Designing a nanobody against a Bacillus DUF2441 protein

The target was a DUF2441 domain-containing protein from Bacillus.

Target sequence: MDKIYHIRNTAIHNEMKQGEIIQCGQELNPFMAPYYKDDMYFSSNQAHLIRLLGYYWHFARETAFEEVRKESFPSLPSRHKCLFATSEEGLRYWIEEFNHPKYQVAEIQVAGEVFKGDASFVNGQGLSLNTVKQKAERYWNGESLDNSKIEYLIDGEVQIVKILNEKDIKQLLKLN

Starting nanobody: EVQLVESGGGLVQAGGSLRLSCVASGIFDFYYEAAWYRQPPGNERDWVATIYFGLINYADSVKGRFTVSRDNAKNTLYLQMNSLEPEDTATYYCWDGLSRIWGQGTLVTVSS

A model of the two together, with the target as the first chain:
């Protein structure tokens, strides 16, 4: 199996350490936790309202994806509880998309369930529920459109094998 | 166009306090992820503190001395800096995680 990488925003989350073992899949991940636990501030401020629209769209999309998973693919890892990772081919895309000023990249090994998804199906805004559910079916079926947008959903034990330094990251990004 | 404007910097004696403000214009708010960074003279930009929904994280060097807060109604991010030390001398920048833009910076100089 090719090497798998996890990217972490270390301004929000604790730094990873080589040899560290992480358990994932039992609790909400940091990506989904705010949608479950935090009430949104509401105001007539236009900039805030525009961001609220994006927030509720993402929540609605992720809810629809989870509904399709529960109904048709219940053995696959939940996007709400998984650890997200990517391939070497996907690393450039995800680092650039996240654009975090403070982050780590780690090579990981998994003892557990791994689902290979294509994030091309997750993209989009303002889609009808039927369109979102159709995209979710294709996603959970494992269809592949763009290898640069591969995401791995991990449920189980993850070991941090190596923390990539700046030199390692630059080398990998140039190869892609 | 979104712009972030920092203010409140200046010269202060060691042990003193300053409060920095970052006001956003255009399509912007500090609710998602917002942060303070600082760049000491001749050095790279360092992380200071981040606010992310209900979570606030601080760099070890400022814990207990600096406090981040926000006023959603005024679309303003604050950094209260107490017990200032000469090593806190830097240009302070605010950053928005959603638009990924930086402010222009405000200079803080702490004299002994």
């Amino acid at each position: 199996m090719d090497k798998i990488y996890h990217i972490r925003n270390t301004a929000i989350h604790n730094e990873m350490k080589q040899g560290e073992i992480i358990q994932c899949g039992q609790e909400l991940n940091p990506f989904m936790a705010p949608y479950y636990k935090d009430d949104m501030y509401f105001s007539s401020n236009q900039a805030h309202l525009i961001r609220l629209l994006g927030y509720y769209w993402h929540f609605a999309r992720e809810t629809a994806f989870e509904e399709v998973r529960k109904e048709s693919f219940p053995s696959l890892p939940s996007r709400h509880k998984c650890l997200f990772a990517t391939s070497e081919e996907g690393l450039r895309y995800w680092i650039e998309e996240f654009n975090h000023p403070k982050y780590q990249v780690a090579e990981i090994q998994v003892a557990g369930e791994v689902f290979k998804g294509d994030a091309s199906f997750v993209n989009g805004q303002g889609l009808s529920l039927n369109t979102v559910k159709q995209k979710a079916e294709r996603y959970w079926n494992g269809e592949s459109l763009d290898n640069s947008k591969i995401e791995y959903l991990i449920d189980g034990e993850v070991q941090i094998v190596k923390i990539l330094n700046e030199k390692d990251i630059k080398q990998l990004l140039k190869l892609n | 166009e979104v712009q972030l404007v920092e203010s409140g910097g200046g010269l202060v004696q060691a042990g003193g306090s300053l409060r920095l403000s970052c006001v956003a214009s255009g399509i912007f708010d500090f609710y998602y992820e917002a942060a303070w960074y600082r760049q000491p003279p001749g050095n790279e930009r360092d992380w200071v503190a981040t606010i992310y929904f209900g979570l606030i994280n601080y760099a070890d060097s400022v814990k207990g001395r600096f406090t981040v807060s926000r006023d959603n109604a005024k679309n303003t991010l604050y950094l209260q800096m107490n017990s200032l030390e000469p090593e806190d001398t830097a240009t302070y920048y605010c950053w928005d995680g959603l638009s990924r833009i930086w402010g222009q910076g405000t200079l803080v100089t702490v004299s002994s």

Binding was never measured; every structure and outcome described here is a computational prediction.

The first candidate, p.Tyr52Thr + p.Leu98Arg, made the modelled interaction far weaker than that of the starting design, which remained the current lead. Binder Tyr52 in CDR2 had rested against target Ile12 and Pro34, and binder Leu98 in CDR3 against target Arg51. The candidate could not be placed reliably. Threonine offers less nonpolar surface than tyrosine, and two neighbouring arginines may repel, so either edit could have contributed.

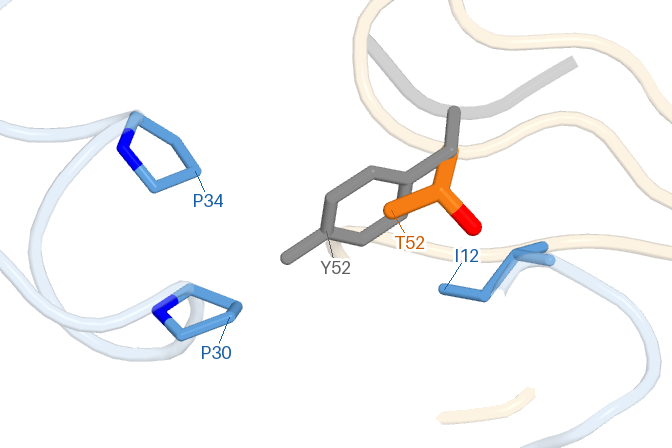
The p.Tyr52Thr edit, with the old side chain in gray, the new one in orange, and target Ile12, Pro30 and Pro34 in blue. Dashes in these pictures mark polar contacts in a single prediction; a bond that most other predictions lack is treated as absent in the text.

The pair p.Tyr31Leu + p.Leu98Gln brought a large predicted loss. Binder Tyr31 in CDR1 had hydrogen-bonded to the backbone of target Asp39 and lain against target Met40, Tyr41 and His48. Leucine cannot make that side-chain bond, while glutamine put a polar group in place of a nonpolar neighbour of target Arg51. No dependable arrangement emerged, and the two effects could not be separated.

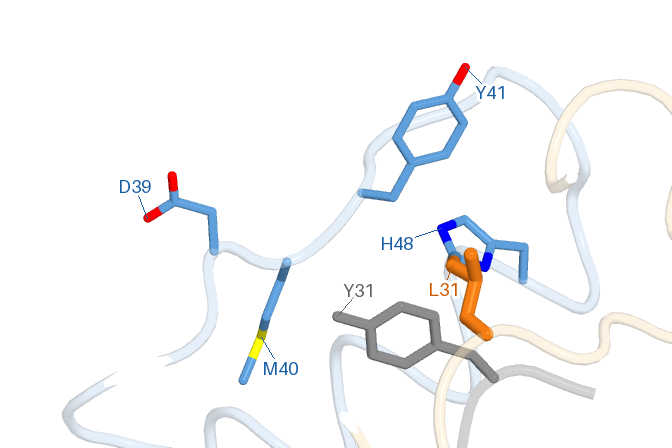
The p.Tyr31Leu edit beside target Asp39, Met40, Tyr41 and His48.

With p.Ile27Tyr + p.Glu33Gln, both in CDR1, the modelled interface deteriorated sharply. Binder Ile27 had made a nonpolar contact with target Ile50, and binder Glu33 had hydrogen-bonded to target Asn9 while leaning on target Ile12. The new placement was uncertain. Added bulk at position 27 or the loss of the carboxylate at position 33 might have been responsible.

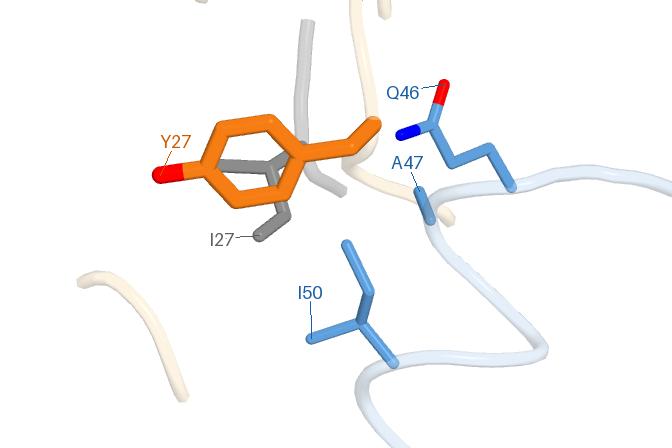
The p.Ile27Tyr edit near target Gln46, Ala47 and Ile50.

The single edit p.Asn57Lys gave a predicted gain, and this candidate became the current lead. In CDR2, the asparagine had hydrogen-bonded to the backbone of target Ala11 and Ile12. Lysine instead reached the backbone of target Thr10 and His13 and lay along Ile12. Its long, amine-tipped chain probably suited a loop offering both carbonyl oxygens and nonpolar surface. Binder Thr50 also gained a hydrogen bond to the backbone of target Ala11, and binder Phe53 a contact with target Asp38.

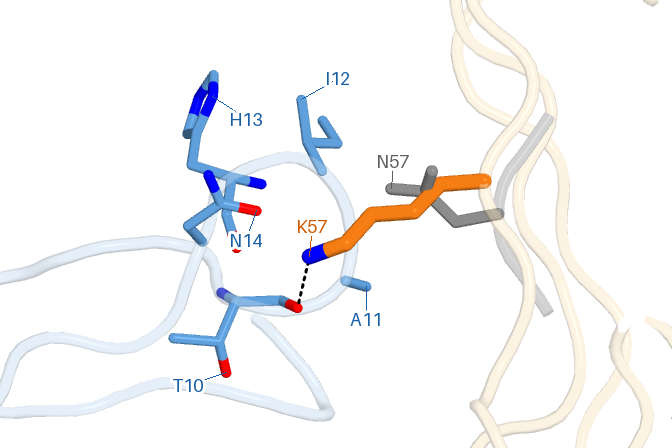
The p.Asn57Lys edit with target residues Thr10 to Asn14.

The candidate p.Asp29Ile + p.Tyr31Gly + p.Phe53Gly + p.Ser99Ala was inferior to the current lead by the score. Binder position 29 lost its contact with target His48. The two binder rings had together covered target Pro34, Asp38, Asp39 and Met40, whereas the glycines only grazed Asp38; binder position 99 stayed marginal. Binder Gly26 and Phe28 gained backbone hydrogen bonds to target His48, but binder Ile27 and Asp96 lost their hydrogen bond and salt bridge, respectively, to target Arg51, and binder Asn72 left target Tyr41. The combined losses apparently outweighed the gains.

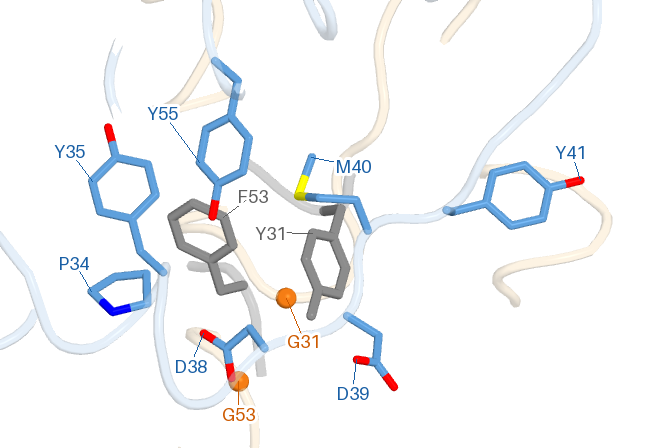
The p.Tyr31Gly + p.Phe53Gly edits among target residues including Pro34, Asp38, Asp39 and Met40.

Next, p.Tyr31Leu + p.Tyr32Val + p.Glu33Thr + p.Lys57Arg was predicted to be very harmful. Three consecutive CDR1 side chains shrank, and no trustworthy complex resulted. Threonine may have been too short to reach target Asn9, and arginine, although still positive, may have fitted the target backbone at Thr10 and His13 less well than lysine. Neither idea was tested alone.

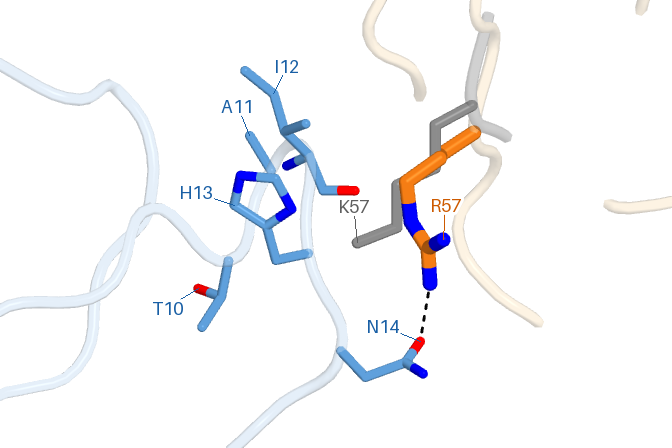
The p.Lys57Arg edit alongside target residues Thr10 to Asn14.

After p.Tyr31Phe + p.Tyr32Asn + p.Thr50Lys + p.Arg100Ser, the modelled interaction became much weaker. Binder Thr50 had bonded to the backbone of target Ala11, where a long lysine might not fit. Binder Arg100 in CDR3 had bonded to the backbone of target Glu97 and contacted target Phe98 and Asn99, a reach serine probably lacked. Without a reliable structure, these remained possibilities, as did effects of the two CDR1 edits.

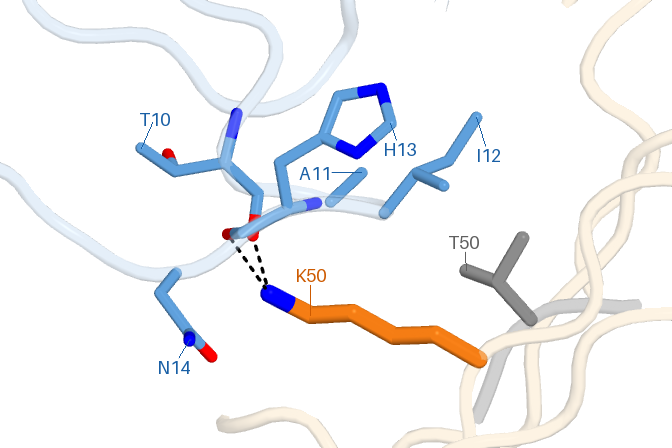
The p.Thr50Lys edit with target Ala11 and its neighbours.

The combination p.Tyr31Ala + p.Thr50Leu + p.Leu55Ile + p.Ser99Tyr was far inferior by the score. It removed the binder ring beside target Asp38 to Met40 and the hydroxyl facing target Ala11. Binder Leu55 and Ser99 had only brushed target Ile12 and Arg51, respectively, although a tyrosine could have crowded the latter site. The candidate's position was unresolved, leaving the cause open.

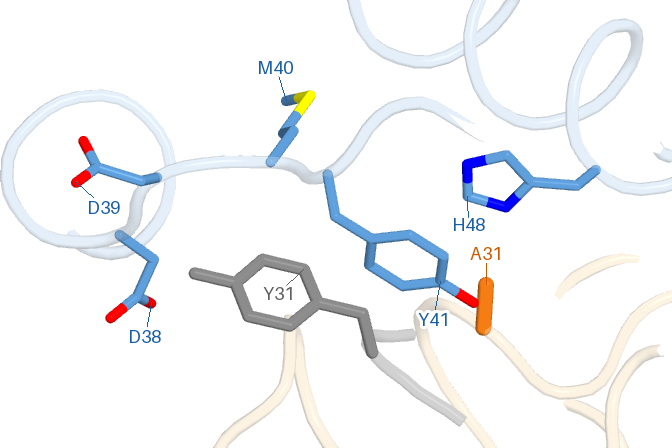
The p.Tyr31Ala edit near target Asp38 to Tyr41 and His48.

For p.Ile27Leu + p.Glu33Leu + p.Gly54Asn + p.Arg100Phe, the result was a large predicted loss. Nonpolar side chains replaced the binder's hydrogen-bonding partners for target Asn9 and the backbone of target Glu97, plausibly leaving those groups unsatisfied. The edits at binder position 27, beside target Arg51, and position 54, near target Asp38, could also have mattered, since no convincing placement was found.

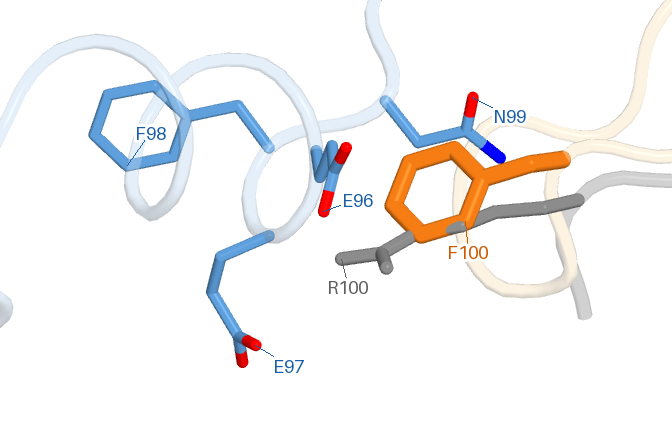
The p.Arg100Phe edit with target Glu96, Glu97, Phe98 and Asn99.

With p.Gly26Ala + p.Tyr52Pro + p.Phe53Leu + p.Lys57Gln, the modelled interface deteriorated severely. Binder Gly26 had hardly reached target Ala47, but the CDR2 edits removed two rings from around target Ile12, Pro34 and Asp38, along with the amine bonded to the target backbone at Thr10 and His13. Proline might also have distorted CDR2, though the new complex was too uncertain to tell.

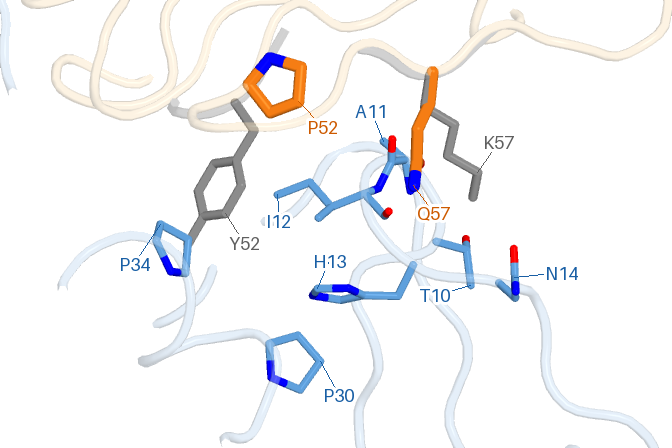
The p.Lys57Gln + p.Tyr52Pro edits, laid onto the earlier design's pose, with target Thr10 to Asn14, Pro30 and Pro34.

On its own, p.Tyr32Phe was predicted to be harmless but offered no advantage and was not kept. The binder's tyrosine had only skimmed target Arg51 and Tyr55, while phenylalanine settled against both, as well as target His48 and Leu52. Binder Phe53 also reached target Met40. However, binder Ile27 and Tyr31 lost close contact with target Arg51 and Asp39, respectively, so the gains and losses may have cancelled.

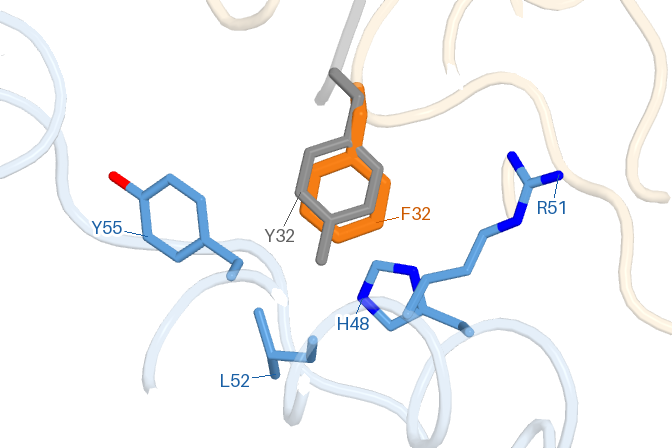
The p.Tyr32Phe edit beside target His48, Arg51, Leu52 and Tyr55.

The pair p.Gly54Ser + p.Arg100Lys made the modelled interaction stronger, and both edits joined Lys57 in the current lead. Serine gave CDR2 a hydrogen bond to target Asp38, which glycine had scarcely reached; a small hydroxyl is a natural partner for a carboxylate. Lysine stayed against target Asn99 and bonded to the target backbone at Phe98, where arginine had used Glu97. Either edit, or both, could have supplied the gain.

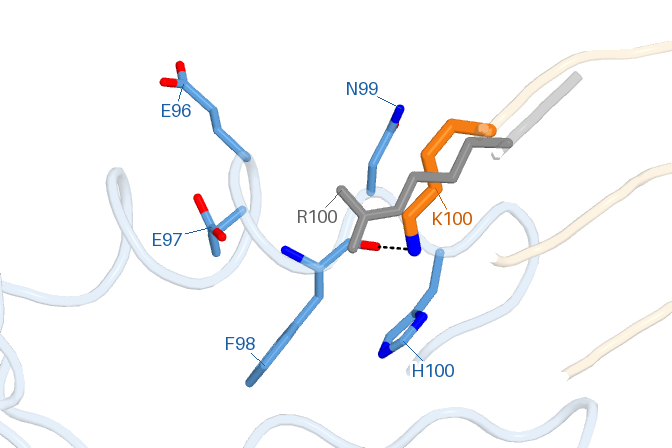
The p.Arg100Lys edit with target residues Glu96 to His100.

The lone edit p.Tyr52Ile produced a large predicted loss. In the current lead, binder Tyr52 lay against target Ile12 and Pro34 and hydrogen-bonded to the backbone of target Pro30. With isoleucine, the nanobody had no well-defined position. Nonpolar character alone therefore seemed insufficient: the site probably called for the flat ring, its hydroxyl, or both.

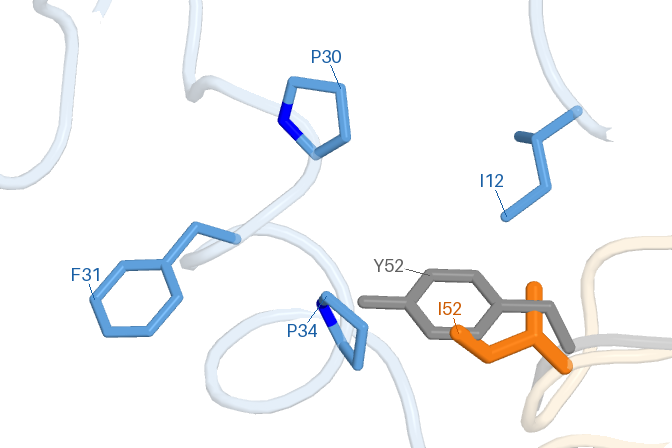
The p.Tyr52Ile edit among target Ile12, Pro30, Phe31 and Pro34.

The candidate p.Phe28Pro + p.Leu98Glu was about level by the score, so the current lead stood. Proline in CDR1 kept the phenylalanine's contact with target Arg51 and added target Ala47 and His48. Glutamate kept the leucine's contact with target Arg51 and formed a salt bridge to it, while binder Asp29 gained a hydrogen bond to target Tyr41. These apparently favorable contacts did not explain the unchanged outcome.

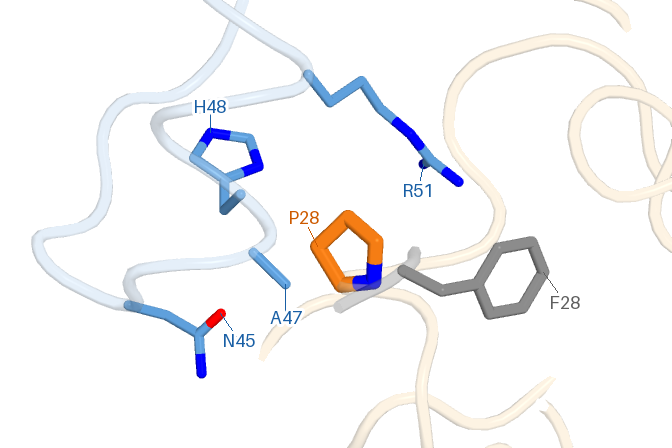
The p.Phe28Pro edit near target Asn45, Ala47, His48 and Arg51.

The set p.Ile27Thr + p.Phe28Pro + p.Tyr31Gly + p.Leu98Glu was predicted to be helpful, and all four edits entered the current lead. Binder Thr27 touched target Ile50 as well as Ala47, binder Pro28 stayed against target Arg51, and binder Glu98 contacted that arginine while hydrogen-bonding to target Tyr55. Glycine gave up the tyrosine's bonds to the target backbone at Asp39 and Met40, but binder Tyr32 now met target Met40, and binder Asp29 nestled against target Ala47 and His48. Smaller side chains may have let CDR1 settle differently. Comparison with the previous candidate implicated the edits at positions 27 and 31, without separating them or excluding help from the other two.

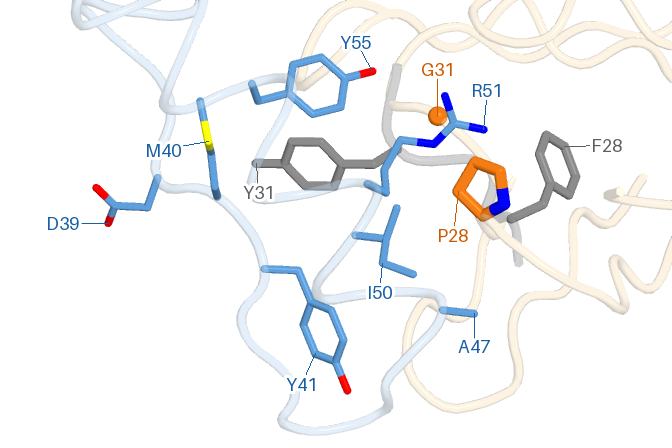
The p.Tyr31Gly + p.Phe28Pro edits with target residues including Asp39, Met40, Arg51 and Tyr55.

With p.Glu33Ile alone, the modelled interaction became far weaker. Binder Glu33 had bonded to target Asn9 and rested on target Ile12, whereas isoleucine held no consistent contact. Binder Asp29 also lost its hydrogen bond to target His48, and binder Leu55 its contact with target Ile12. This suggested that the glutamate was a polar anchor helping to position both CDR1 and CDR2.

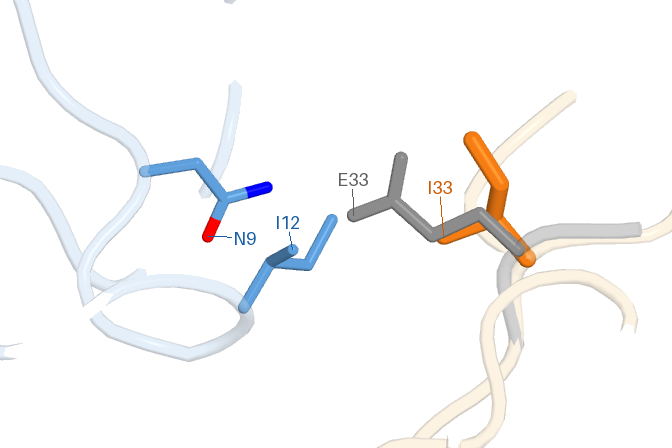
The p.Glu33Ile edit beside target Asn9 and Ile12.

The best design overall carried p.Ile27Thr + p.Phe28Pro + p.Tyr31Gly + p.Gly54Ser + p.Asn57Lys + p.Leu98Glu + p.Arg100Lys. It was far superior to the start by the score, and its interface was predicted with confidence.

Final nanobody: EVQLVESGGGLVQAGGSLRLSCVASGTPDFGYEAAWYRQPPGNERDWVATIYFSLIKYADSVKGRFTVSRDNAKNTLYLQMNSLEPEDTATYYCWDGESKIWGQGTLVTVSS

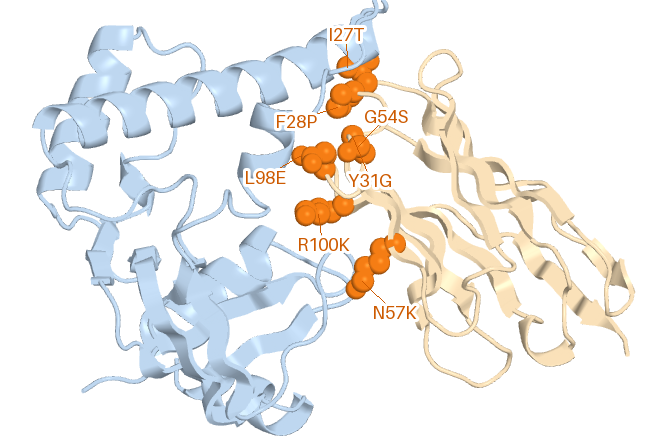
The whole final complex, with the target in pale blue, the binder in pale orange, and side chains that differ from the start as orange spheres.

The predictions favored a binder that gripped the target from Asn9 to His13. Single edits gave the clearest evidence: glutamate at binder position 33 for target Asn9, tyrosine at 52 for target Ile12, Pro30 and Pro34, and lysine at 57 for the backbone of the target loop. Grouped edits more tentatively supported serine at binder position 54 facing target Asp38, lysine at 100 facing the backbone of target Phe98, and binder Thr27, Pro28, Gly31 and Glu98 around the target helix bearing Arg51 and Tyr55. Binder Asp96 paired with target Arg51, and binder Tyr37, Trp95 and Trp102 surrounded target Pro101, though these positions were never varied.

The changes most clearly disfavored were isoleucine at binder positions 33 and 52, and every candidate that altered either position fared far worse. Candidates replacing binder Asp29, Thr50 or Phe53, or removing the positive charge at position 100, also lost ground, always alongside other edits. Overall, the predictions favored keeping the polar anchors and CDR2 rings while reshaping the early part of CDR1, and extra contacts alone did not guarantee a gain.